Biochemist: The target is an ABM domain-containing protein from an unclassified Pseudonocardia: MSVVKIHVLAIPDAHHAELEERFTACRAAEHLADVPGFRSVELLRPTAGSPHYFLLSHWDDDAAYCDWLAHGRETAHGTTAHSTTYRAMTTTSVDLLEFDVVEPKRP

The starting minibinder is: QDLKLNGRRISFEEFLYLLRIVDKRAEEFKGLSSSERFNEIYEIVDEVAKELGVEYDPKPVAFTLMAFSP

Here is the predicted structure of the unmutated complex.
């Protein structure tokens, strides 16, 4: 069963056009085409219901997504250091929603 | 303070800061495989998180940066 991963992006209005242009120019699917089990990536602009953009990726299975992320360099750091200048009162978050794709069967 | 167990959500200002750094280094990413490019961006995220004294999961952030970086 294929899976969908959605990174939820709270993009301020002033930056909608810039990030949409970056996504279309980036051609992210071409950069990811050689990743085992990768199928597609799409940026979804909100029209109703939720104010958030969704960066949606589609994978053969959960293991393919997790294996891709595991190829990143491992870090042991969960430690915080000090910062006083990046305290954000209204924040854009990168949050993750995960789904199994339910496929219709042929009659 | 946040409900995340292993990190916090990234602010949009922090995301743009990272995006600008990735832009400045874009020529260094030419010719890299997808895995190599992800690793470079991952290291940028990890280094900046330490510099700013913040804690967030660099993997989802790095994936998102790749989607918005040429």

Structural biologist: All structures and binding effects here are computed predictions, not measurements.

Biochemist: Would the binder mutation P60→I be expected to disrupt binding?

Structural biologist: No, predicted binding looks undisturbed. The proline in helix 3 only grazes target H7 and V94, and isoleucine merely adds a brush with target L96. Binder T64 loses its packing on target L55. The starting design stays.

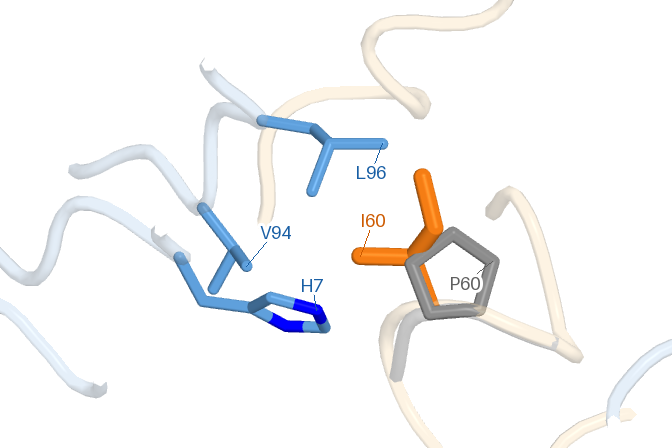
P60→I near target H7, V94 and L96, with the old side chain gray, the new one orange and target residues blue. Throughout, dashed lines are the polar contacts of just the one model drawn; the text follows the consensus of the predictions, so the two can differ.

Biochemist: Is D23→Y + P60→F + P70→F worth synthesizing for tighter binding?

Structural biologist: No, it is predicted to bind far worse. Binder D23, in helix 1, gives up a salt bridge with target R22, while bulky rings replace two prolines that hardly reach the target. Lost charge pairing or crowding could be responsible, but the complex can't be modelled reliably.

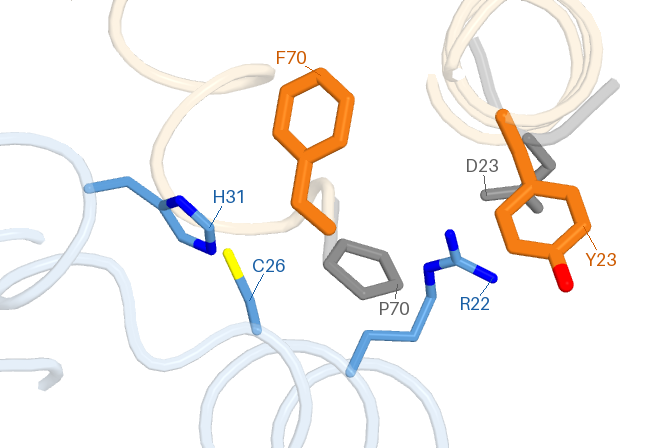
P70→F and D23→Y with target R22, C26 and H31.

Biochemist: Is K59→P predicted to bind more tightly than the best design so far?

Structural biologist: No, modelled binding is essentially unchanged. The lysine in helix 3 rests against target L69. Proline keeps that contact and adds target Y86 as the binder shifts, but the mutation isn't kept.

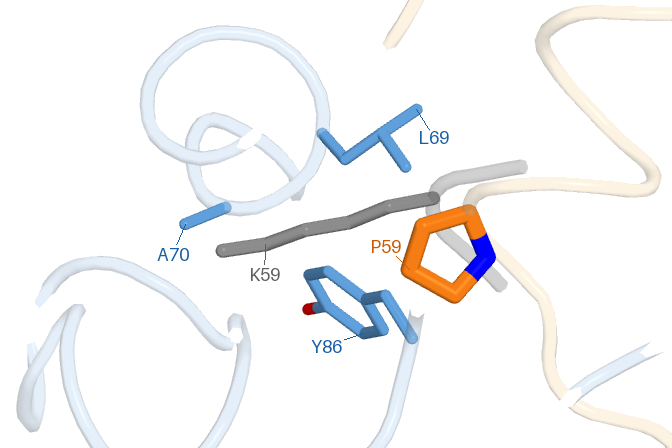
K59→P with target L69, A70 and Y86.

Biochemist: Is D2→F + K59→P + P60→I harmful or helpful to the complex?

Structural biologist: Helpful, by prediction, and it becomes the best design so far. Binder loop residue D2 has no steady partner, whereas F2 forms a backbone-to-backbone hydrogen bond with target A10. The binder shifts, with P59 against target L69 and Y86, I60 against target H7, and its S35 hydrogen-bonded to target H71. Both helix 3 mutations are neutral alone, so the gain may come from F2 or from the combination.

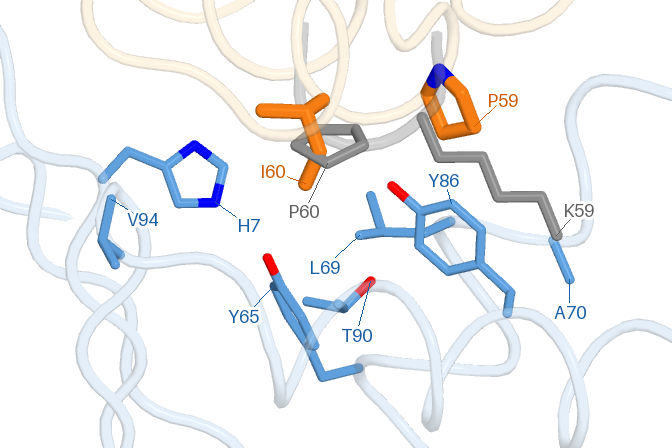
K59→P and P60→I with target residues including H7, L69 and Y86.

Biochemist: If the binder also carried E43→K, would its predicted binding get stronger?

Structural biologist: No, it is expected to stay about the same. The glutamate in helix 2 has no consistent contact, and lysine lies against target A76. That apparently adds little, so the binder keeps E43.

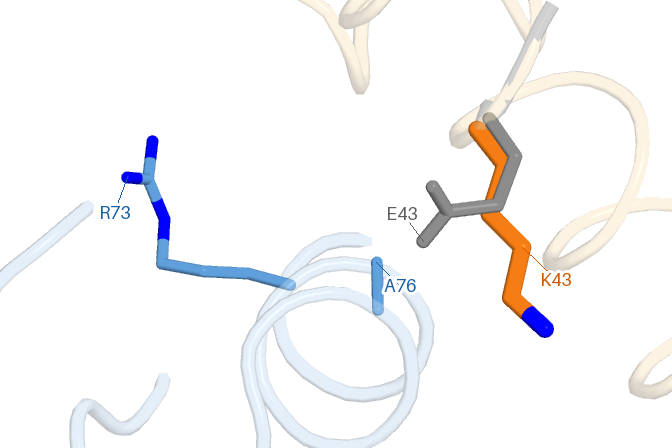
E43→K with target R73 and A76.

Biochemist: Would N39→L disrupt the modelled binding?

Structural biologist: No, it looks undisturbed in the prediction. The asparagine in helix 2 sits against target G72, and leucine extends to target T75 and A76 too. Binder P59 also meets target R73. The wider contact brings no clear benefit and isn't carried forward.

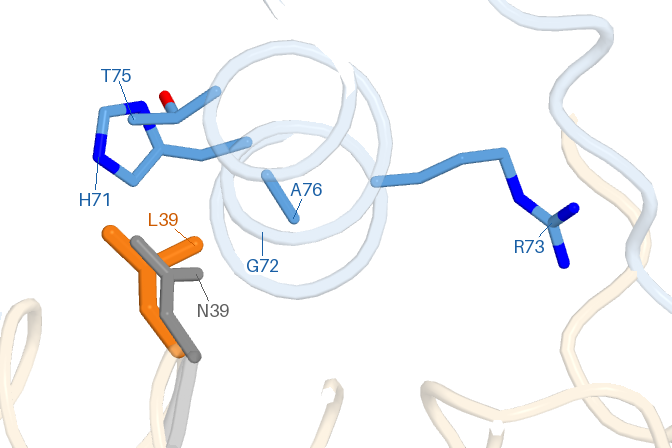
N39→L with target residues including G72, T75 and A76.

Biochemist: If I want tighter binding, is I60→T worth making?

Structural biologist: Probably not; computed binding looks unchanged. Threonine packs against target H7 as isoleucine does, suggesting that a smaller, more polar branched side chain suffices here. The binder keeps I60.

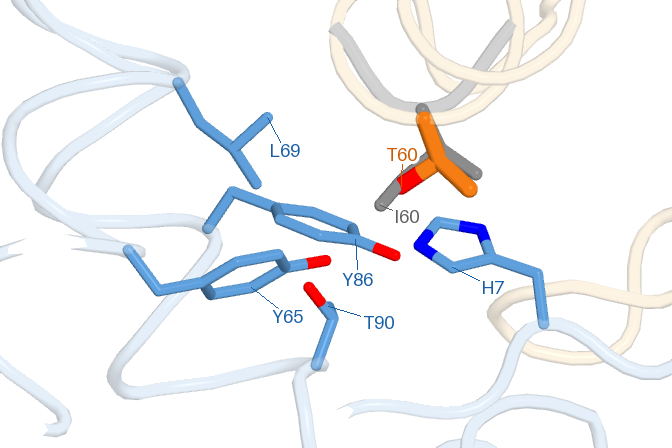
I60→T with target residues including H7, Y65 and L69.

Biochemist: Does L16→Q + L19→D + F68→V give tighter predicted binding than the best design so far?

Structural biologist: No, predicted binding is far weaker, and the binder can't be placed with confidence. Its F68, in helix 3, normally nestles among target L9, L19, R22, F23 and L43. In helix 1, binder L19 leans on target R22, and binder L16 skims target H15 and E18. Valine probably underfills the largely hydrophobic pocket, but the polar replacements may share the blame.

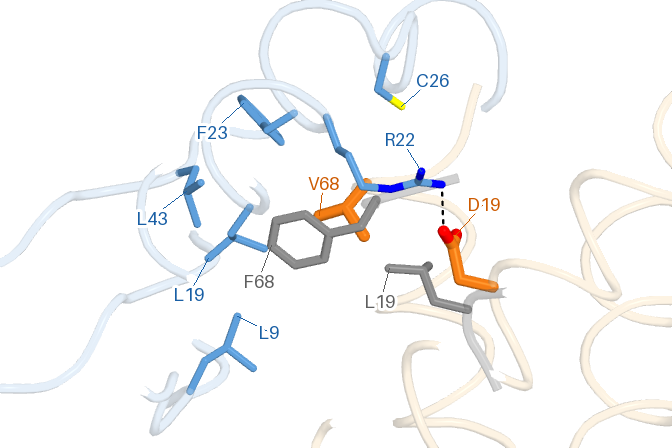
Binder F68→V and L19→D with target residues including L9, L19, R22 and F23.

Biochemist: Does F15→E help or harm the complex?

Structural biologist: It is predicted to harm it. The phenylalanine in helix 1 only brushes target L19, and glutamate finds no lasting partner. Yet the binder shifts: its S35, F63 and A67 lose target H71, W59 and F23 respectively, although its M66 gains target L32. Perhaps the ring supports the binder's own fold, which a charge would unsettle.

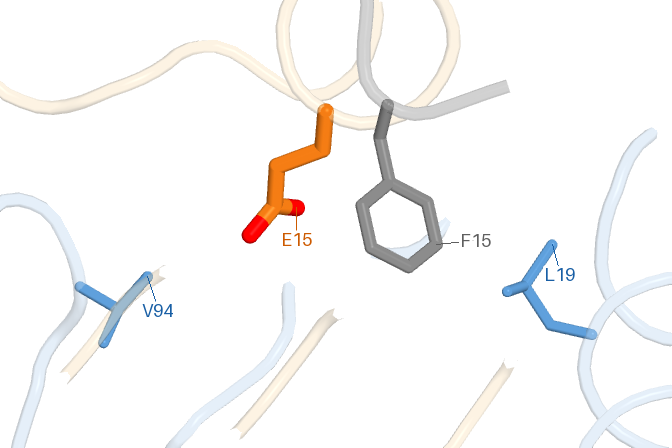
F15→E with target L19 and V94.

Biochemist: With P70→G, would computed binding get stronger?

Structural biologist: No, it is predicted to stay about the same. The binder's terminal proline lightly touches target C26 and H31, while glycine makes no steady contact. Binder S34 also loses its hydrogen bond to the backbone of target H31, at little apparent cost. The proline stays.

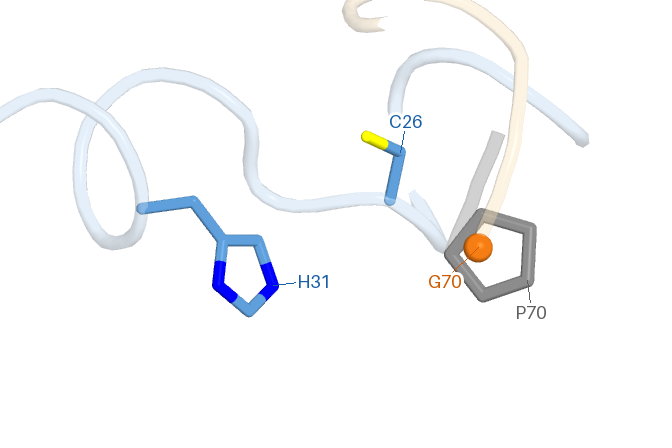
P70→G with target C26 and H31.

Biochemist: Is F12→M expected to disrupt binding?

Structural biologist: No, modelled binding holds steady. Both helix 1 side chains cover target I11, P12, H15 and L19, so this patch seems to accept hydrophobic bulk without a ring. Binder I10 gains a backbone hydrogen bond with target T92, and binder L16 settles against target H15, but the mutation isn't adopted.

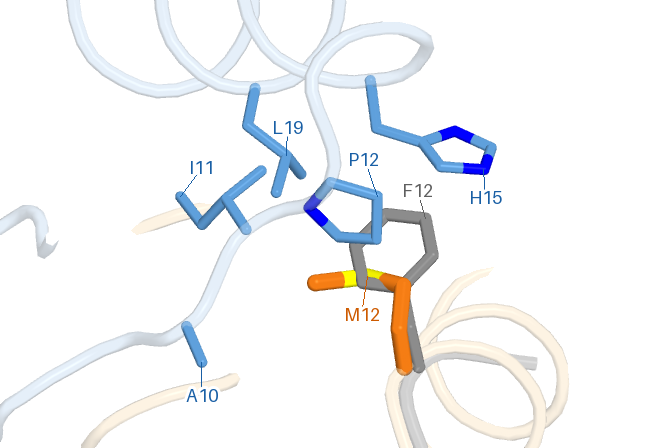
F12→M with target A10, I11, P12, H15 and L19.

Biochemist: Would L16→F + E43→D + P70→V be worth synthesizing to tighten binding?

Structural biologist: Probably not; predicted binding is about the same. Binder F16 packs against target E18, which leucine only skims, and binder D43 gains a salt bridge with target R73. Valine, like proline, hardly reaches target C26 and H31. Losses elsewhere, including binder F12's contact with target L19, may offset the gains. None of these is kept.

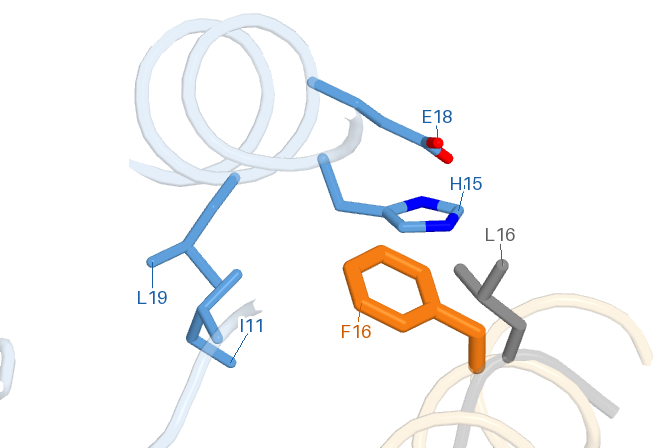
L16→F with target I11, H15, E18 and L19.

Biochemist: Is S34→A modelled to bind more tightly than the best design so far?

Structural biologist: Yes, predicted binding is tighter, and the mutation is carried forward. The serine in helix 2 hydrogen-bonds to target D34 and the backbone of target H31, whereas alanine rests on target L32. Those polar bonds may scarcely repay the cost of shedding water, and alanine also tends to stabilize helices.

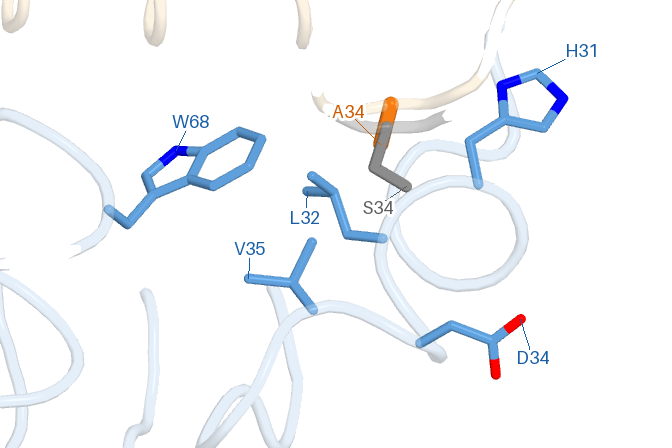
Binder S34→A with target residues including H31, L32 and D34.

Biochemist: Is L5→R + E43→R + A67→V harmful or helpful?

Structural biologist: Helpful in the prediction, making this the best design so far. Binder loop residue L5 only grazes target S93 and D95, while arginine lies along target T90 and L96, hydrogen-bonding to the former and to the latter's backbone. In helix 3, valine keeps alanine's contacts with target F23 and L55 and adds target A28. Binder position 43 has no steady contact before or after, so the other mutations are likelier contributors, though neither is isolated.

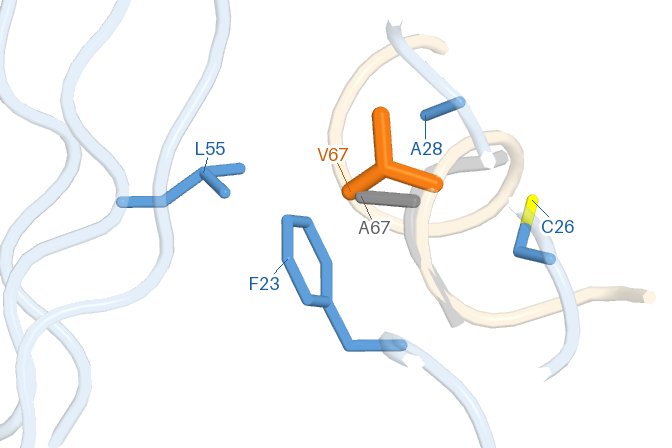
A67→V with target F23, C26, A28 and L55.

Biochemist: If the binder carried R8→E + F38→L + F63→V, would predicted binding strengthen?

Structural biologist: No, it is expected to weaken greatly. Binder F38, in helix 2, spans target W68, L69, H71 and G72, of which leucine retains only W68. In helix 3, valine keeps F63's contacts with target H7 and W68 but loses target L32 and W59. The loop mutation removes a faint touch on target T92, and the binder shifts. Losing the rings is the likeliest cause, though their separate effects are unknown.

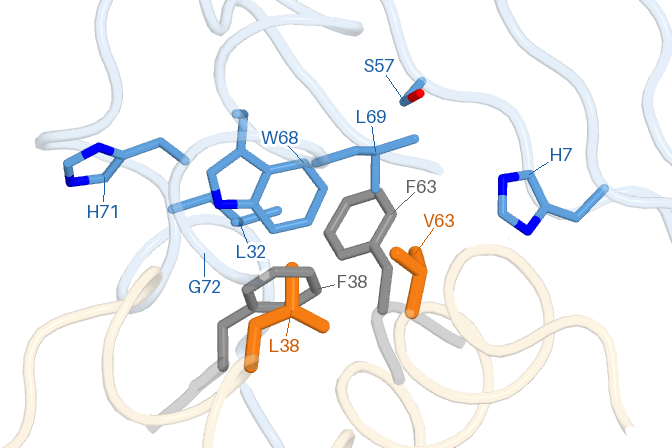
F63→V and F38→L with target residues including H7, L32, W68 and L69.

Biochemist: Would S11→Y + L19→H + R43→H disrupt computed binding?

Structural biologist: Yes, predicted binding is severely disrupted. Binder L19 packs against target R22, which histidine only brushes. Binder loop residue S11 grazes target S93, and neither the new Y11 nor H43 holds a contact. Among other changes, binder R5 and F12 lose their packing on target L96 and L19 respectively. The leucine may help seat helix 1, but the contacts don't single out a cause.

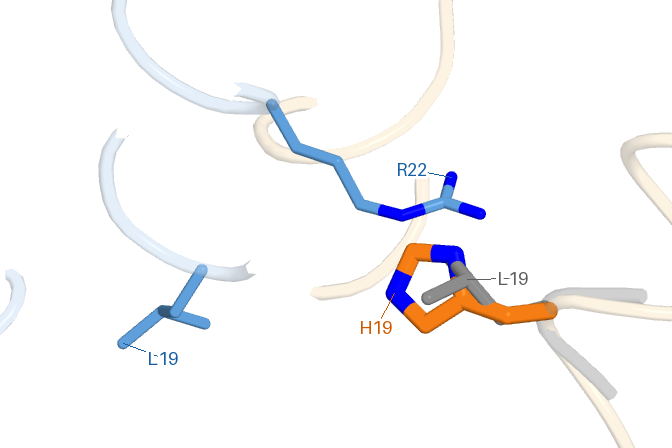
Binder L19→H with target L19 and R22.

Biochemist: Is L16→P + S35→G + F38→I worth making for tighter binding?

Structural biologist: No, it is predicted to bind far worse. Glycine loses binder S35's hydrogen bond to target H71, isoleucine keeps only target W68 from the ring's patch, and proline loses a slight contact with target H15. The binder shifts, and a new salt bridge between its R9 and target D95 doesn't rescue it. Proline and glycine may also destabilize helices 1 and 2.

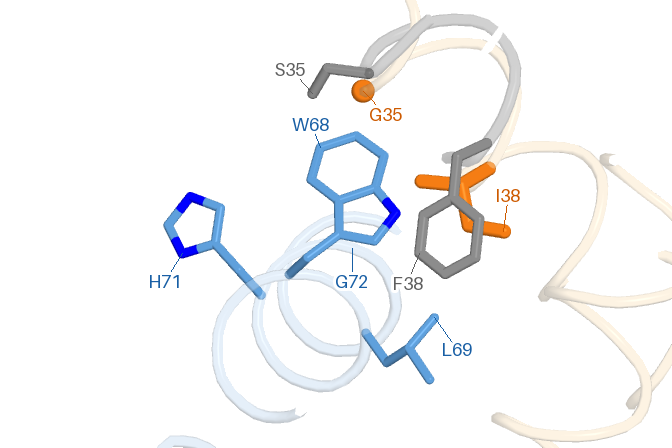
F38→I and S35→G with target W68, L69, H71 and G72.

Biochemist: Which design is best overall?

Structural biologist: The one carrying D2→F + L5→R + S34→A + E43→R + K59→P + P60→I + A67→V, which is predicted to bind far better than the start, with a confidently modelled interface. Its sequence is: QFLKRNGRRISFEEFLYLLRIVDKRAEEFKGLSASERFNEIYRIVDEVAKELGVEYDPPIVAFTLMVFSP

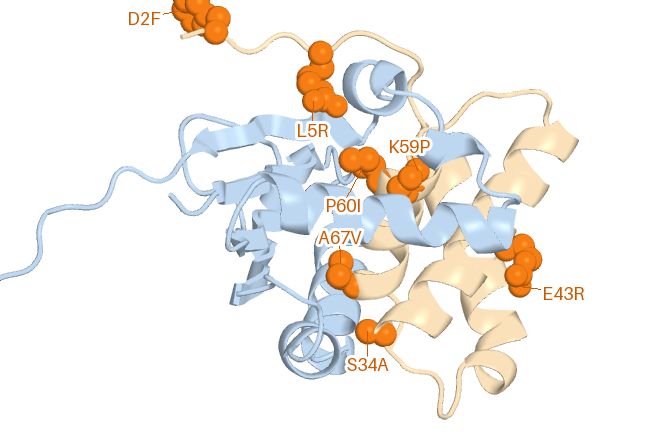
The whole final complex, with the target pale blue, the binder pale orange and side chains that differ from the start as orange spheres.

Biochemist: So what does this target want from a binder?

Structural biologist: The predictions favor large hydrophobic anchors: binder F38 against the target helix around W68, binder F63 among target H7, L32, W59 and W68, and binder F68 in the pocket around target L9, L19 and F23. In helix 1, they favor binder L19 and D23 meeting target R22 through packing and charge, with phenylalanine or methionine at position 12.

Around those anchors, they favor small nonpolar residues, with binder A34 on target L32 and binder V67 beside target F23, A28 and L55. Binder S35 offers a hydrogen bond to target H71, and binder R5 reaches target T90 and L96. The binder's R5 and V67, like its F2, P59 and I60, show a benefit only in combinations.

The predictions argue against shrinking the aromatic anchors, making binder position 19 polar, removing the salt bridge to target R22, or putting proline at binder position 16 and glycine at 35, although each warning comes from grouped mutations. Glutamate in place of binder F15 is unfavorable by itself, so even a residue with little target contact can be worth preserving.